# Reshaping a minibinder against a Spo0A homolog

A methionine near the start of a helix marks one end of the binding site on the stage 0 sporulation protein A homolog from *Hominifimenecus microfluidus*. The site runs along that helix and across to a neighbouring loop and helix, and a 69-residue minibinder covers it with its own second and third helices. All structures and binding changes described here are computational predictions, not observations.

Target sequence: MYSDVDQLKNKKILIVEDDEMLGNGLKSILQIQKYETYLVCSVKEAMEFLSEQKPDLCILDLWLPDGDGFDLCRWIRKKSEMPVLFLTACEEESKTVEGLKCGGDDYVVKPFSTPVLLARIEVLLRRNRISEGTSSYQSNGVVVDMGSRLCCRGDKTLRLPVEEWKMLICLLGAGGKIVSKEQLCRAIWAEGADYVEENTSRVIISRLRKHLEGIGLAGAIETSRGYGYRWILPVEKH

Starting binder: MTPEEIREFMAEIRREYELVKDDPEKFLDLIYYLHEEVEKNPESEEFRQFFIDMMDLAFTTLHEYKKNQ

Folding the sequences together gives this model.
């Protein structure tokens, strides 16, 4: 009788946004989607809310009257692995990199497509339910742990943004087969893939490659022009 | 509301949108009015999709308004 939306019913979402028109608009759309939705307008209010409540996801604007969203995200990460979705005014590369370093999981550039926003929220919320089947992958001495969503080599750890994580898991799960751009987009955005600009997957691949180099997986992803990408190192699935 | 009443309401909202689309505050008032009626009719997928479409317009309008400030 009920759709995937019913599986996400009663999920609690905190919106941190000082623009009352945008914040109330977001609250309205999320309430229609049956999320339990809360809106706060500052870093201070967000910290007070998070001290008393444990939402399942936080939508976080970078520009707040009493601080920036990157600093709030760093504070959140000291206490929680709750998904954080940034709202950004533009695709400024330096702010995007800073968002990744602060532990953010994804971002959406304003003005955003409402279907794309909803799809990204759904993907992030579904991630917290992944505990079935595969526990980890191992490749070239790196353990990719599905439960913790960390990549580990010895004492080094790497936490990927959610898009890079899903891309990594898609490639690792393909067993060395070529994964097309369309398949990658479906793995990352599911039903929202049709609303994503064509070059977005190439940007995410590039970022993923750079992060993987930092933990000893340089050259792990091969581009097969016209066909897609594949993982070319041996993979063990556990 | 019946399916026909919902379609008539959506047509009314579209007409009102043309009158208020350049004023973000009035547009959002219209959206909140729509929101209340959509919540009263949770079984209508057409009504919910209409709300999503109108919210896309609202977010775009708000962005363009702030950009021109």
């Amino acid at each position: 009788m009920y759709s995937d939306v019913d599986q996400l019913k009663n999920k609690k979402i905190l919106i941190v946004e000082d623009d009352e028109m945008l914040g109330n608009g977001l609250k309205s759309i999320l309430q229609i989607q049956k999320y339990e939705t809360y809106l706060v307008c500052s870093v201070k209010e967000a910290m007070e809310f998070l001290s008393e409540q444990k939402p399942d996801l936080c939508i976080l604007d970078l520009w707040l009257p009493d601080g920036d969203g990157f600093d709030l995200c760093r504070w959140i990460r000291k206490k929680s692995e709750m998904p954080v979705l940034f709202l950004t005014a533009c695709e400024e590369e330096s702010k995007t990199v800073e968002g990744l370093k602060c532990g953010g999981d994804d971002y959406v550039v304003k003005p955003f497509s409402t279907p794309v926003l909803l799809a990204r929220i759904e993907v992030l919320l579904r991630r917290n339910r992944i505990s079935e089947g595969t526990s980890s992958y191992q490749s070239n001495g790196v353990v990719v742990d599905m439960g913790s969503r960390l990549c580990c080599r010895g004492d080094k750890t790497l936490r990927l943004p959610v898009e890079e994580w899903k891309m990594l898991i898609c490639l690792l799960g393909a067993g060395g087969k070529i994964v097309s751009k369309e398949q990658l987009c479906r793995a990352i955005w599911a039903e929202g893939a049709d609303y994503v600009e064509e070059n977005t997957s190439r940007v995410i691949i590039s970022r993923l490659r750079k992060h993987l180099e930092g933990i000893g997986l340089a050259g792990a992803i091969e581009t097969s022009r016209g066909y897609g990408y594949r993982w070319i190192l041996p993979v063990e699935k556990h | 509301m019946t399916p026909e009443e919902i379609r008539e309401f959506m047509a009314e909202i579209r007409r009102e949108y043309e009158l208020v689309k350049d004023d973000p505050e009035k547009f959002l008032d219209l959206i909140y009015y729509l929101h209340e009626e959509v919540e009263k009719n949770p079984e209508s997928e057409e009504f919910r999709q209409f709300f999503i479409d109108m919210m896309d317009l609202a977010f775009t309008t708000l962005h363009e308004y702030k950009k021109n400030q």

Each variant is made from the baseline, the best design so far, and compared with it. Every replacement is in the binder.

## E39A

Binder Glu39, on helix 2, only grazes target Gln31 and Ile32. With E39A in place, the binder is predicted to underperform the baseline, which is retained. The model cannot place this variant reliably on the target. Such faint original contacts do not explain the loss.

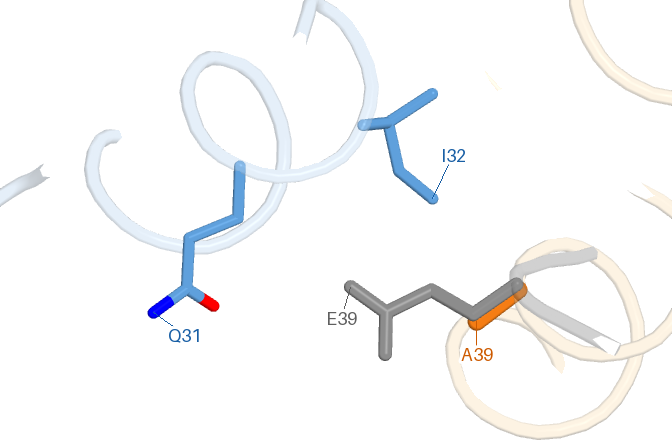
E39A beside target Gln31 and Ile32, with the old side chain in gray, the new one in orange and target residues in blue. Only one of the repeated predictions is pictured each time, with dashes for its possible hydrogen bonds; the description keeps to bonds found in a majority of the models.

## E25K

Binder Glu25, on helix 2, rests against target Met21, and E25K reverses its charge. Carrying E25K, the binder is expected to attach about as firmly as before, so the baseline stands. The lysine finds no lasting partner, which suggests that the glutamate's contact with the methionine contributes little.

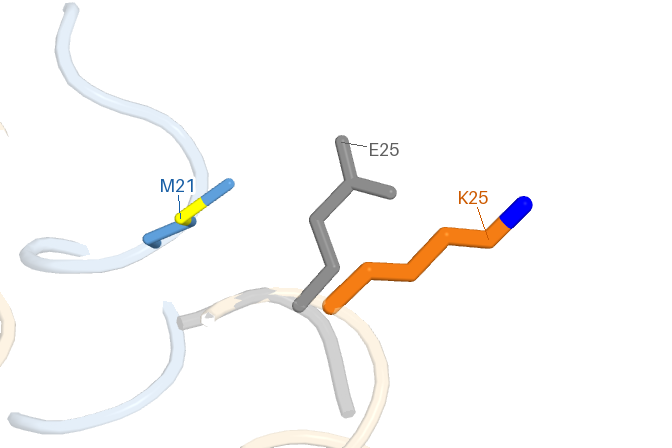
E25K with target Met21.

## P42Y and R48K

Binder Pro42, in the loop between helices 2 and 3, brushes target Lys34, while binder Arg48, on helix 3, leans on target Ile32. When P42Y and R48K are introduced, predicted binding is essentially unchanged, and neither is kept.

The tyrosine only skims target Ile32 and Lys34, and the lysine preserves the arginine's contact, as another long, basic side chain might. Along helix 2, some contacts form and others lapse, apparently with no net benefit.

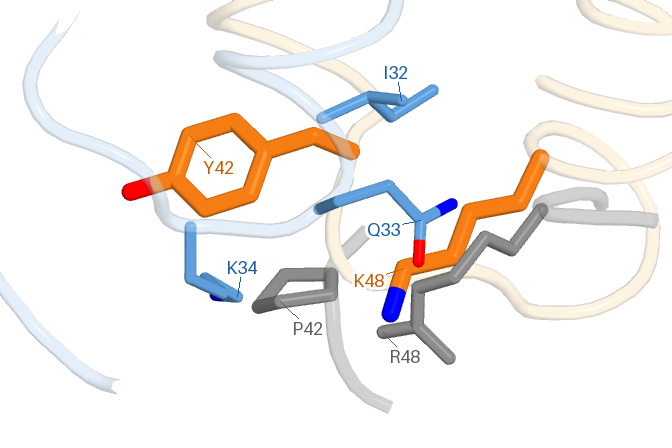
R48K and P42Y near target Ile32, Gln33 and Lys34.

## Y32F and D56S

Y32F removes the hydroxyl from binder Tyr32, which lies against target Asn24. D56S shortens binder Asp56, on helix 3, which touches and hydrogen-bonds to target Thr114. In the predicted comparison, the advantage goes to the variant, and it becomes the baseline.

Binder Phe32 reaches target Ser28 as well as Asn24. Binder Ser56 keeps the hydrogen bonds to the threonine and adds one through its own backbone, although binder Arg48 loses its hold on target Ile32. A small, neutral hydrogen-bonding group may suit the threonine better than a carboxylate, which is costly to strip of water. Neither replacement is tested alone, so the gain belongs to the pair.

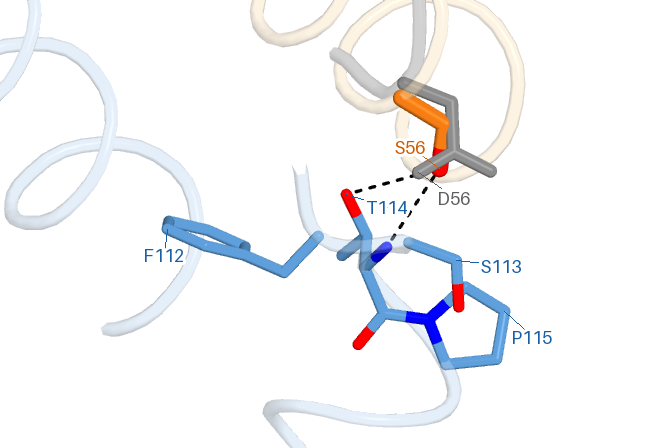
D56S beside target Phe112, Ser113, Thr114 and Pro115.

## E25K and R48K

In the new baseline, binder Glu25 still meets target Met21, and binder Arg48 lies just within reach of target Ile32 and Gln33. With E25K and R48K in place, the model has the binder matching the baseline, which stays. Binder Lys25 again lacks a steady partner, while Lys48 settles against target Ile32. Both positions seem peripheral enough to accept lysine.

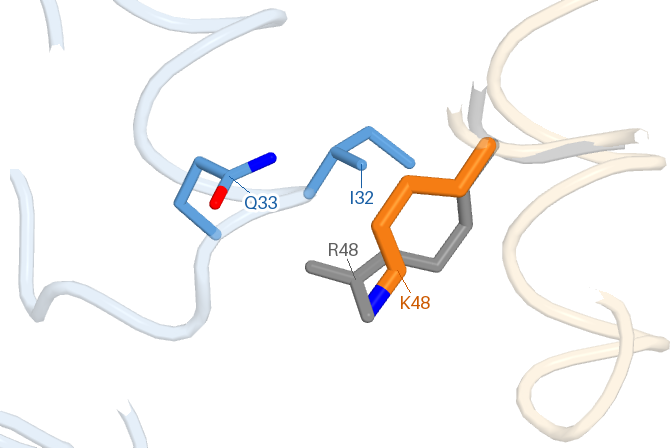
R48K beside target Ile32 and Gln33.

## M55Q

Binder Met55, on helix 3, lies over target Gly25. Carrying M55Q, the binder is predicted to attach far less firmly, and the replacement is dropped. No dependable bound structure emerges. Glycine leaves a shallow hollow on a helix surface, which a flexible, nonpolar methionine can fill. Glutamine is similar in length, but probably buries an amide there without adequate hydrogen-bond partners.

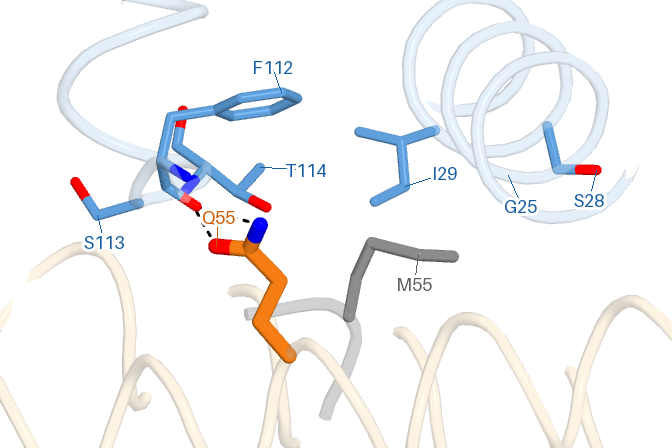
M55Q with target Gly25, Ser28, Ile29 and Thr114.

## L62A and K66A

Toward the end of helix 3, binder Leu62 contacts target Met21 and Leu22, and binder Lys66 forms a salt bridge with target Asp19. When L62A and K66A are introduced, predicted binding is greatly weakened, so the baseline is unchanged.

Binder Ala62 reaches only the methionine, and Ala66 has no steady contact. Helix 2 also trades contacts, with binder Phe32 leaving target Ser28. Losing both nonpolar cover and a charge pair plausibly loosens this end of the interface, though their shares cannot be separated.

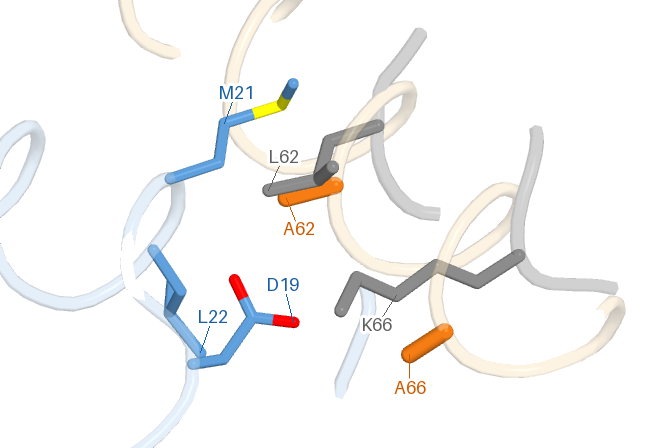
L62A and K66A near target Asp19, Met21 and Leu22.

## E25K and I52L

Here E25K, at the binder glutamate touching target Met21, accompanies I52L. Binder Ile52, on helix 3, sits against target Thr114 and Pro115. The variant has the advantage in predicted binding, and both replacements enter the baseline.

Binder Lys25 only grazes the methionine. Binder Leu52 exchanges target Pro115 for Leu118, stays against Thr114 and makes a backbone hydrogen bond to it, while the one from the backbone of binder Ser56 disappears. Binder Arg48, Met55 and Phe59 gain contacts with target Ile32, Thr114 and Ile29, respectively. Leucine branches farther from the backbone than isoleucine and may let helix 3 sit more snugly. E25K alone was neutral earlier, but I52L is never tested separately, so this remains an inference.

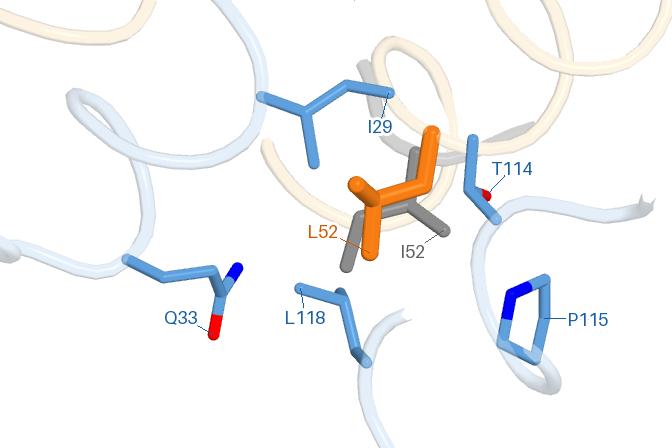
I52L among target Ile29, Gln33, Thr114, Pro115 and Leu118.

## V38A and K66E

Binder Val38, on helix 2, touches target Ile32, and binder Lys66 pairs with target Asp19. With V38A and K66E in place, the binder is predicted to fall far short of the baseline, and both are discarded.

The variant has no trustworthy docked position. Glutamate would face the aspartate with a like charge, and alanine would cover less of the isoleucine. Both variants that remove binder Lys66 fare poorly, consistent with a useful salt bridge, although each carries a second replacement.

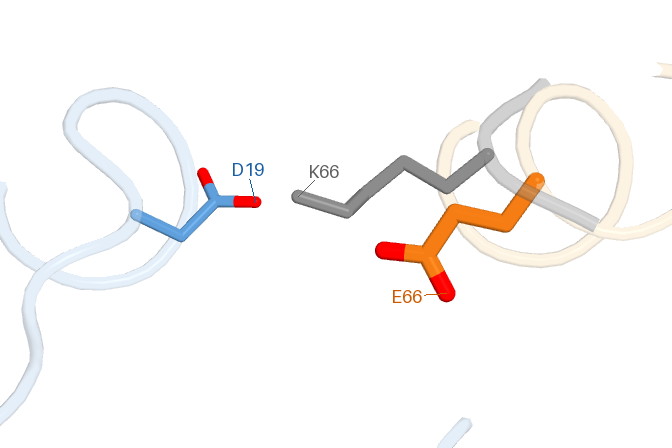
K66E opposite target Asp19.

## F51Y and F59Y

These replacements each add a hydroxyl to a ring on helix 3. Binder Phe51 contacts target Ser28, Ile29 and Ile32, while binder Phe59 nestles among target Leu22, Gly25, Leu26, Ile29, Phe112 and Thr114. Carrying F51Y and F59Y, the binder is expected to attach much less firmly, and the phenylalanines stay.

The model finds no convincing complex. In such close, largely nonpolar surroundings, a hydroxyl may lack both room and a hydrogen-bond partner. Either ring, or both, could be responsible.

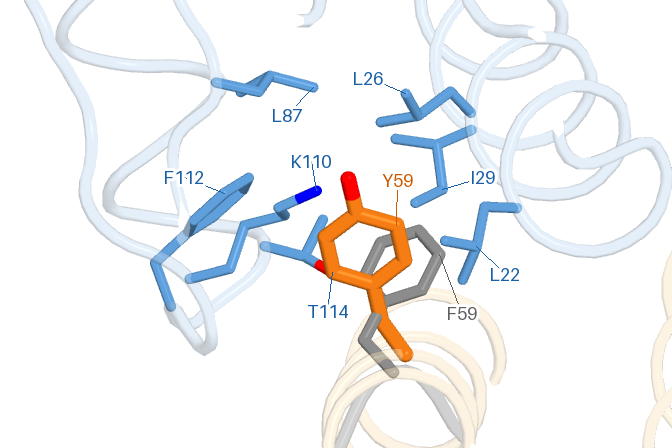
F59Y with target Leu22, Leu26, Ile29, Leu87, Lys110, Phe112 and Thr114.

## E39I

In the present baseline, binder Glu39 lies against target Ile32 and forms a salt bridge with target Lys34. When E39I is introduced, computed binding is sharply weakened, and the glutamate is retained.

The isoleucine makes no lasting contact. Farther along helix 2, binder Phe32 leaves target Gly25 and Ser28, and binder His35 loses its hydrogen bond to Ser28. Since alanine also did worse here, the glutamate's charge and reach probably help hold this helix in place.

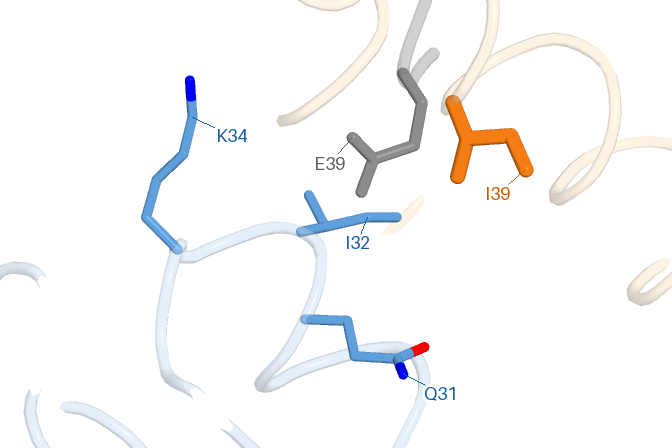
E39I near target Gln31, Ile32 and Lys34.

## L52R and M55A

Binder Leu52 contacts target Thr114 and Leu118, and binder Met55 spans target Gly25, Ile29 and Thr114. The predicted comparison of L52R and M55A with the baseline strongly favors the baseline, which is kept.

No reliable binding arrangement is found. Arginine would bring a bulky charge into a nonpolar patch, and alanine would leave a gap over the glycine. Together with M55Q, this suggests that position 55 needs both length and nonpolar character, though the arginine could also account for this loss.

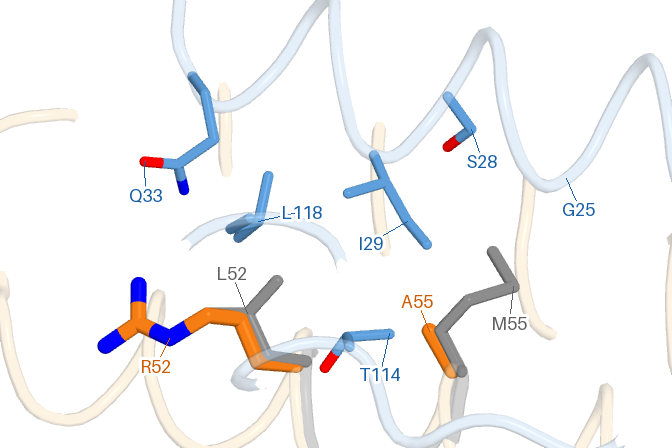
L52R and M55A, with the variant laid onto the earlier design's pose, near target Gly25, Ile29, Thr114 and Leu118.

## S56K and F59L

Binder Ser56 hydrogen-bonds to target Thr114, and binder Phe59 fills the pocket lined by target Leu22, Leu26, Ile29 and Phe112. With S56K and F59L in place, the modelled binder greatly underperforms the baseline, and neither is adopted.

Its position on the target is uncertain. Lysine may be too long for the serine's close hydrogen bonds, and leucine, though nonpolar, may underfill a space suited to a flat ring. The two effects cannot be told apart.

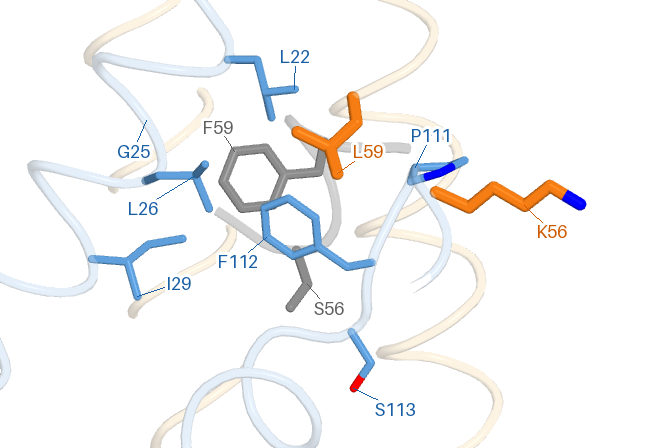
F59L and S56K with target Leu22, Gly25, Leu26, Ile29, Phe112 and Ser113.

## L28F

Binder Leu28, on helix 2, rests on target Met21. Carrying L28F, the binder is predicted to attach far more firmly, and this variant becomes the baseline.

The phenylalanine keeps the same partner, and binder Pro24 now meets the methionine too. An aromatic face offers a broad surface for methionine's flexible chain and polarizable sulfur, so closer packing is a likely explanation. Because the replacement is made alone, the gain can be assigned to it.

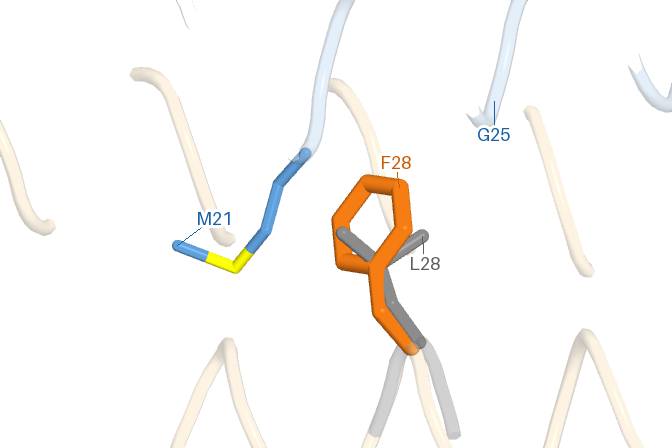
L28F beside target Met21 and Gly25.

## F51T and L52D

Binder Phe51 covers target Ser28, Ile29 and Ile32, and binder Leu52 now touches target Ile29, Thr114 and Leu118. When F51T and L52D are introduced, predicted binding is much weaker, so the baseline holds.

The threonine scarcely reaches target Ile32, and the aspartate retains only target Thr114. Binder Val38, Glu39 and Arg48 all lose target Ile32, despite new contacts elsewhere from binder Phe28 and Ser56. The two smaller, polar side chains probably leave the target's nonpolar ridge poorly covered.

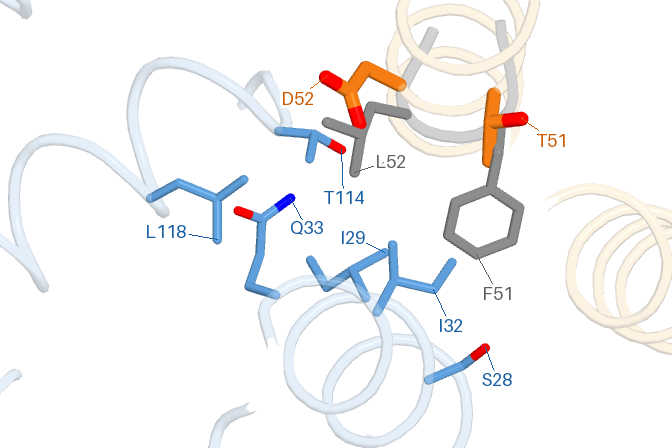
L52D and F51T with target Ser28, Ile29, Ile32, Thr114 and Leu118.

## Y33R and T60E

Binder Tyr33, on helix 2, has no steady partner on the target, and binder Thr60, on helix 3, brushes target Pro111. The predicted contest between the baseline and the variant with Y33R and T60E is roughly a tie, and the baseline remains. The arginine stays clear of the target and the glutamate only skims the proline, suggesting that both charges can remain in water.

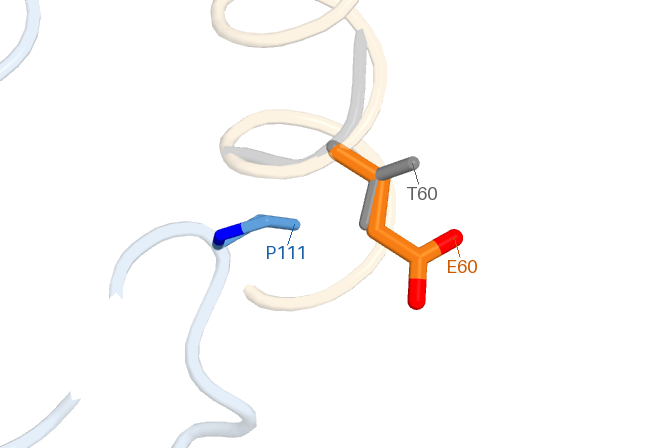
T60E near target Pro111.

## F27Q and T60E

Binder Phe27, on helix 2, makes no consistent target contact, while binder Thr60 again lies at the fringe of target Pro111. With F27Q and T60E in place, the binder is computed to match the baseline, and neither is carried forward. The glutamine finds no partner, the glutamate rests on the proline, and binder Pro24 slips off target Met21. These marginal changes may be small or may offset one another.

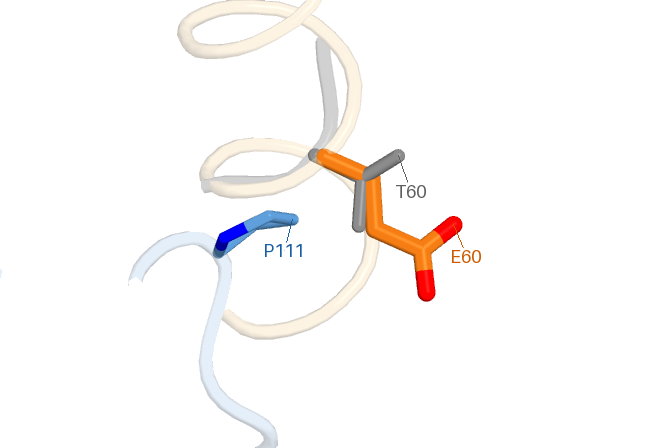
T60E with target Pro111.

## The final design and what the target favors

The best design is the baseline established by L28F. It carries E25K, L28F, Y32F, I52L and D56S, and is predicted to bind far better than the starting binder, with a confidently modelled interface.

Final binder: MTPEEIREFMAEIRREYELVKDDPKKFFDLIFYLHEEVEKNPESEEFRQFFLDMMSLAFTTLHEYKKNQ

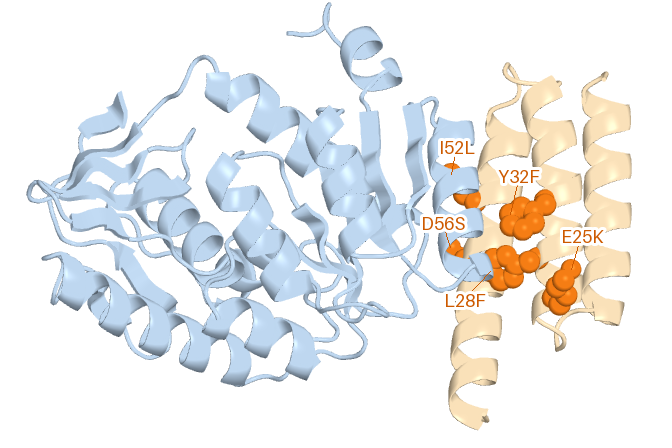
The final complex, with the target in pale blue, the binder in pale orange and the side chains that differ from the start as orange spheres.

The predictions favor a nonpolar centre on helix 3: binder Phe51 over target Ile29 and Ile32, Leu52 against target Thr114 and Leu118, Met55 over target Gly25, and Phe59 in the pocket beside target Phe112. Target Met21 is best served by an aromatic ring at binder position 28, with binder Leu62 alongside. On helix 2, binder Phe32 and Val38 extend the cover along the target helix.

Around this centre, the favored design uses well-placed polar groups. Binder Ser56 hydrogen-bonds to target Thr114, and binder His35 to target Ser28. Salt bridges close the two ends, from binder Glu39 to target Lys34 and from binder Lys66 to target Asp19. Binder positions 25, 27, 33, 42, 48 and 60 appear tolerant of the replacements tried.

The predictions argue against shrinking the central side chains, adding hydroxyls, amides or charges among them, and removing either salt bridge. The evidence is most direct at binder positions 28, 39 and 55, where single replacements shift predicted binding. The other preferences rest on paired replacements or modelled contacts.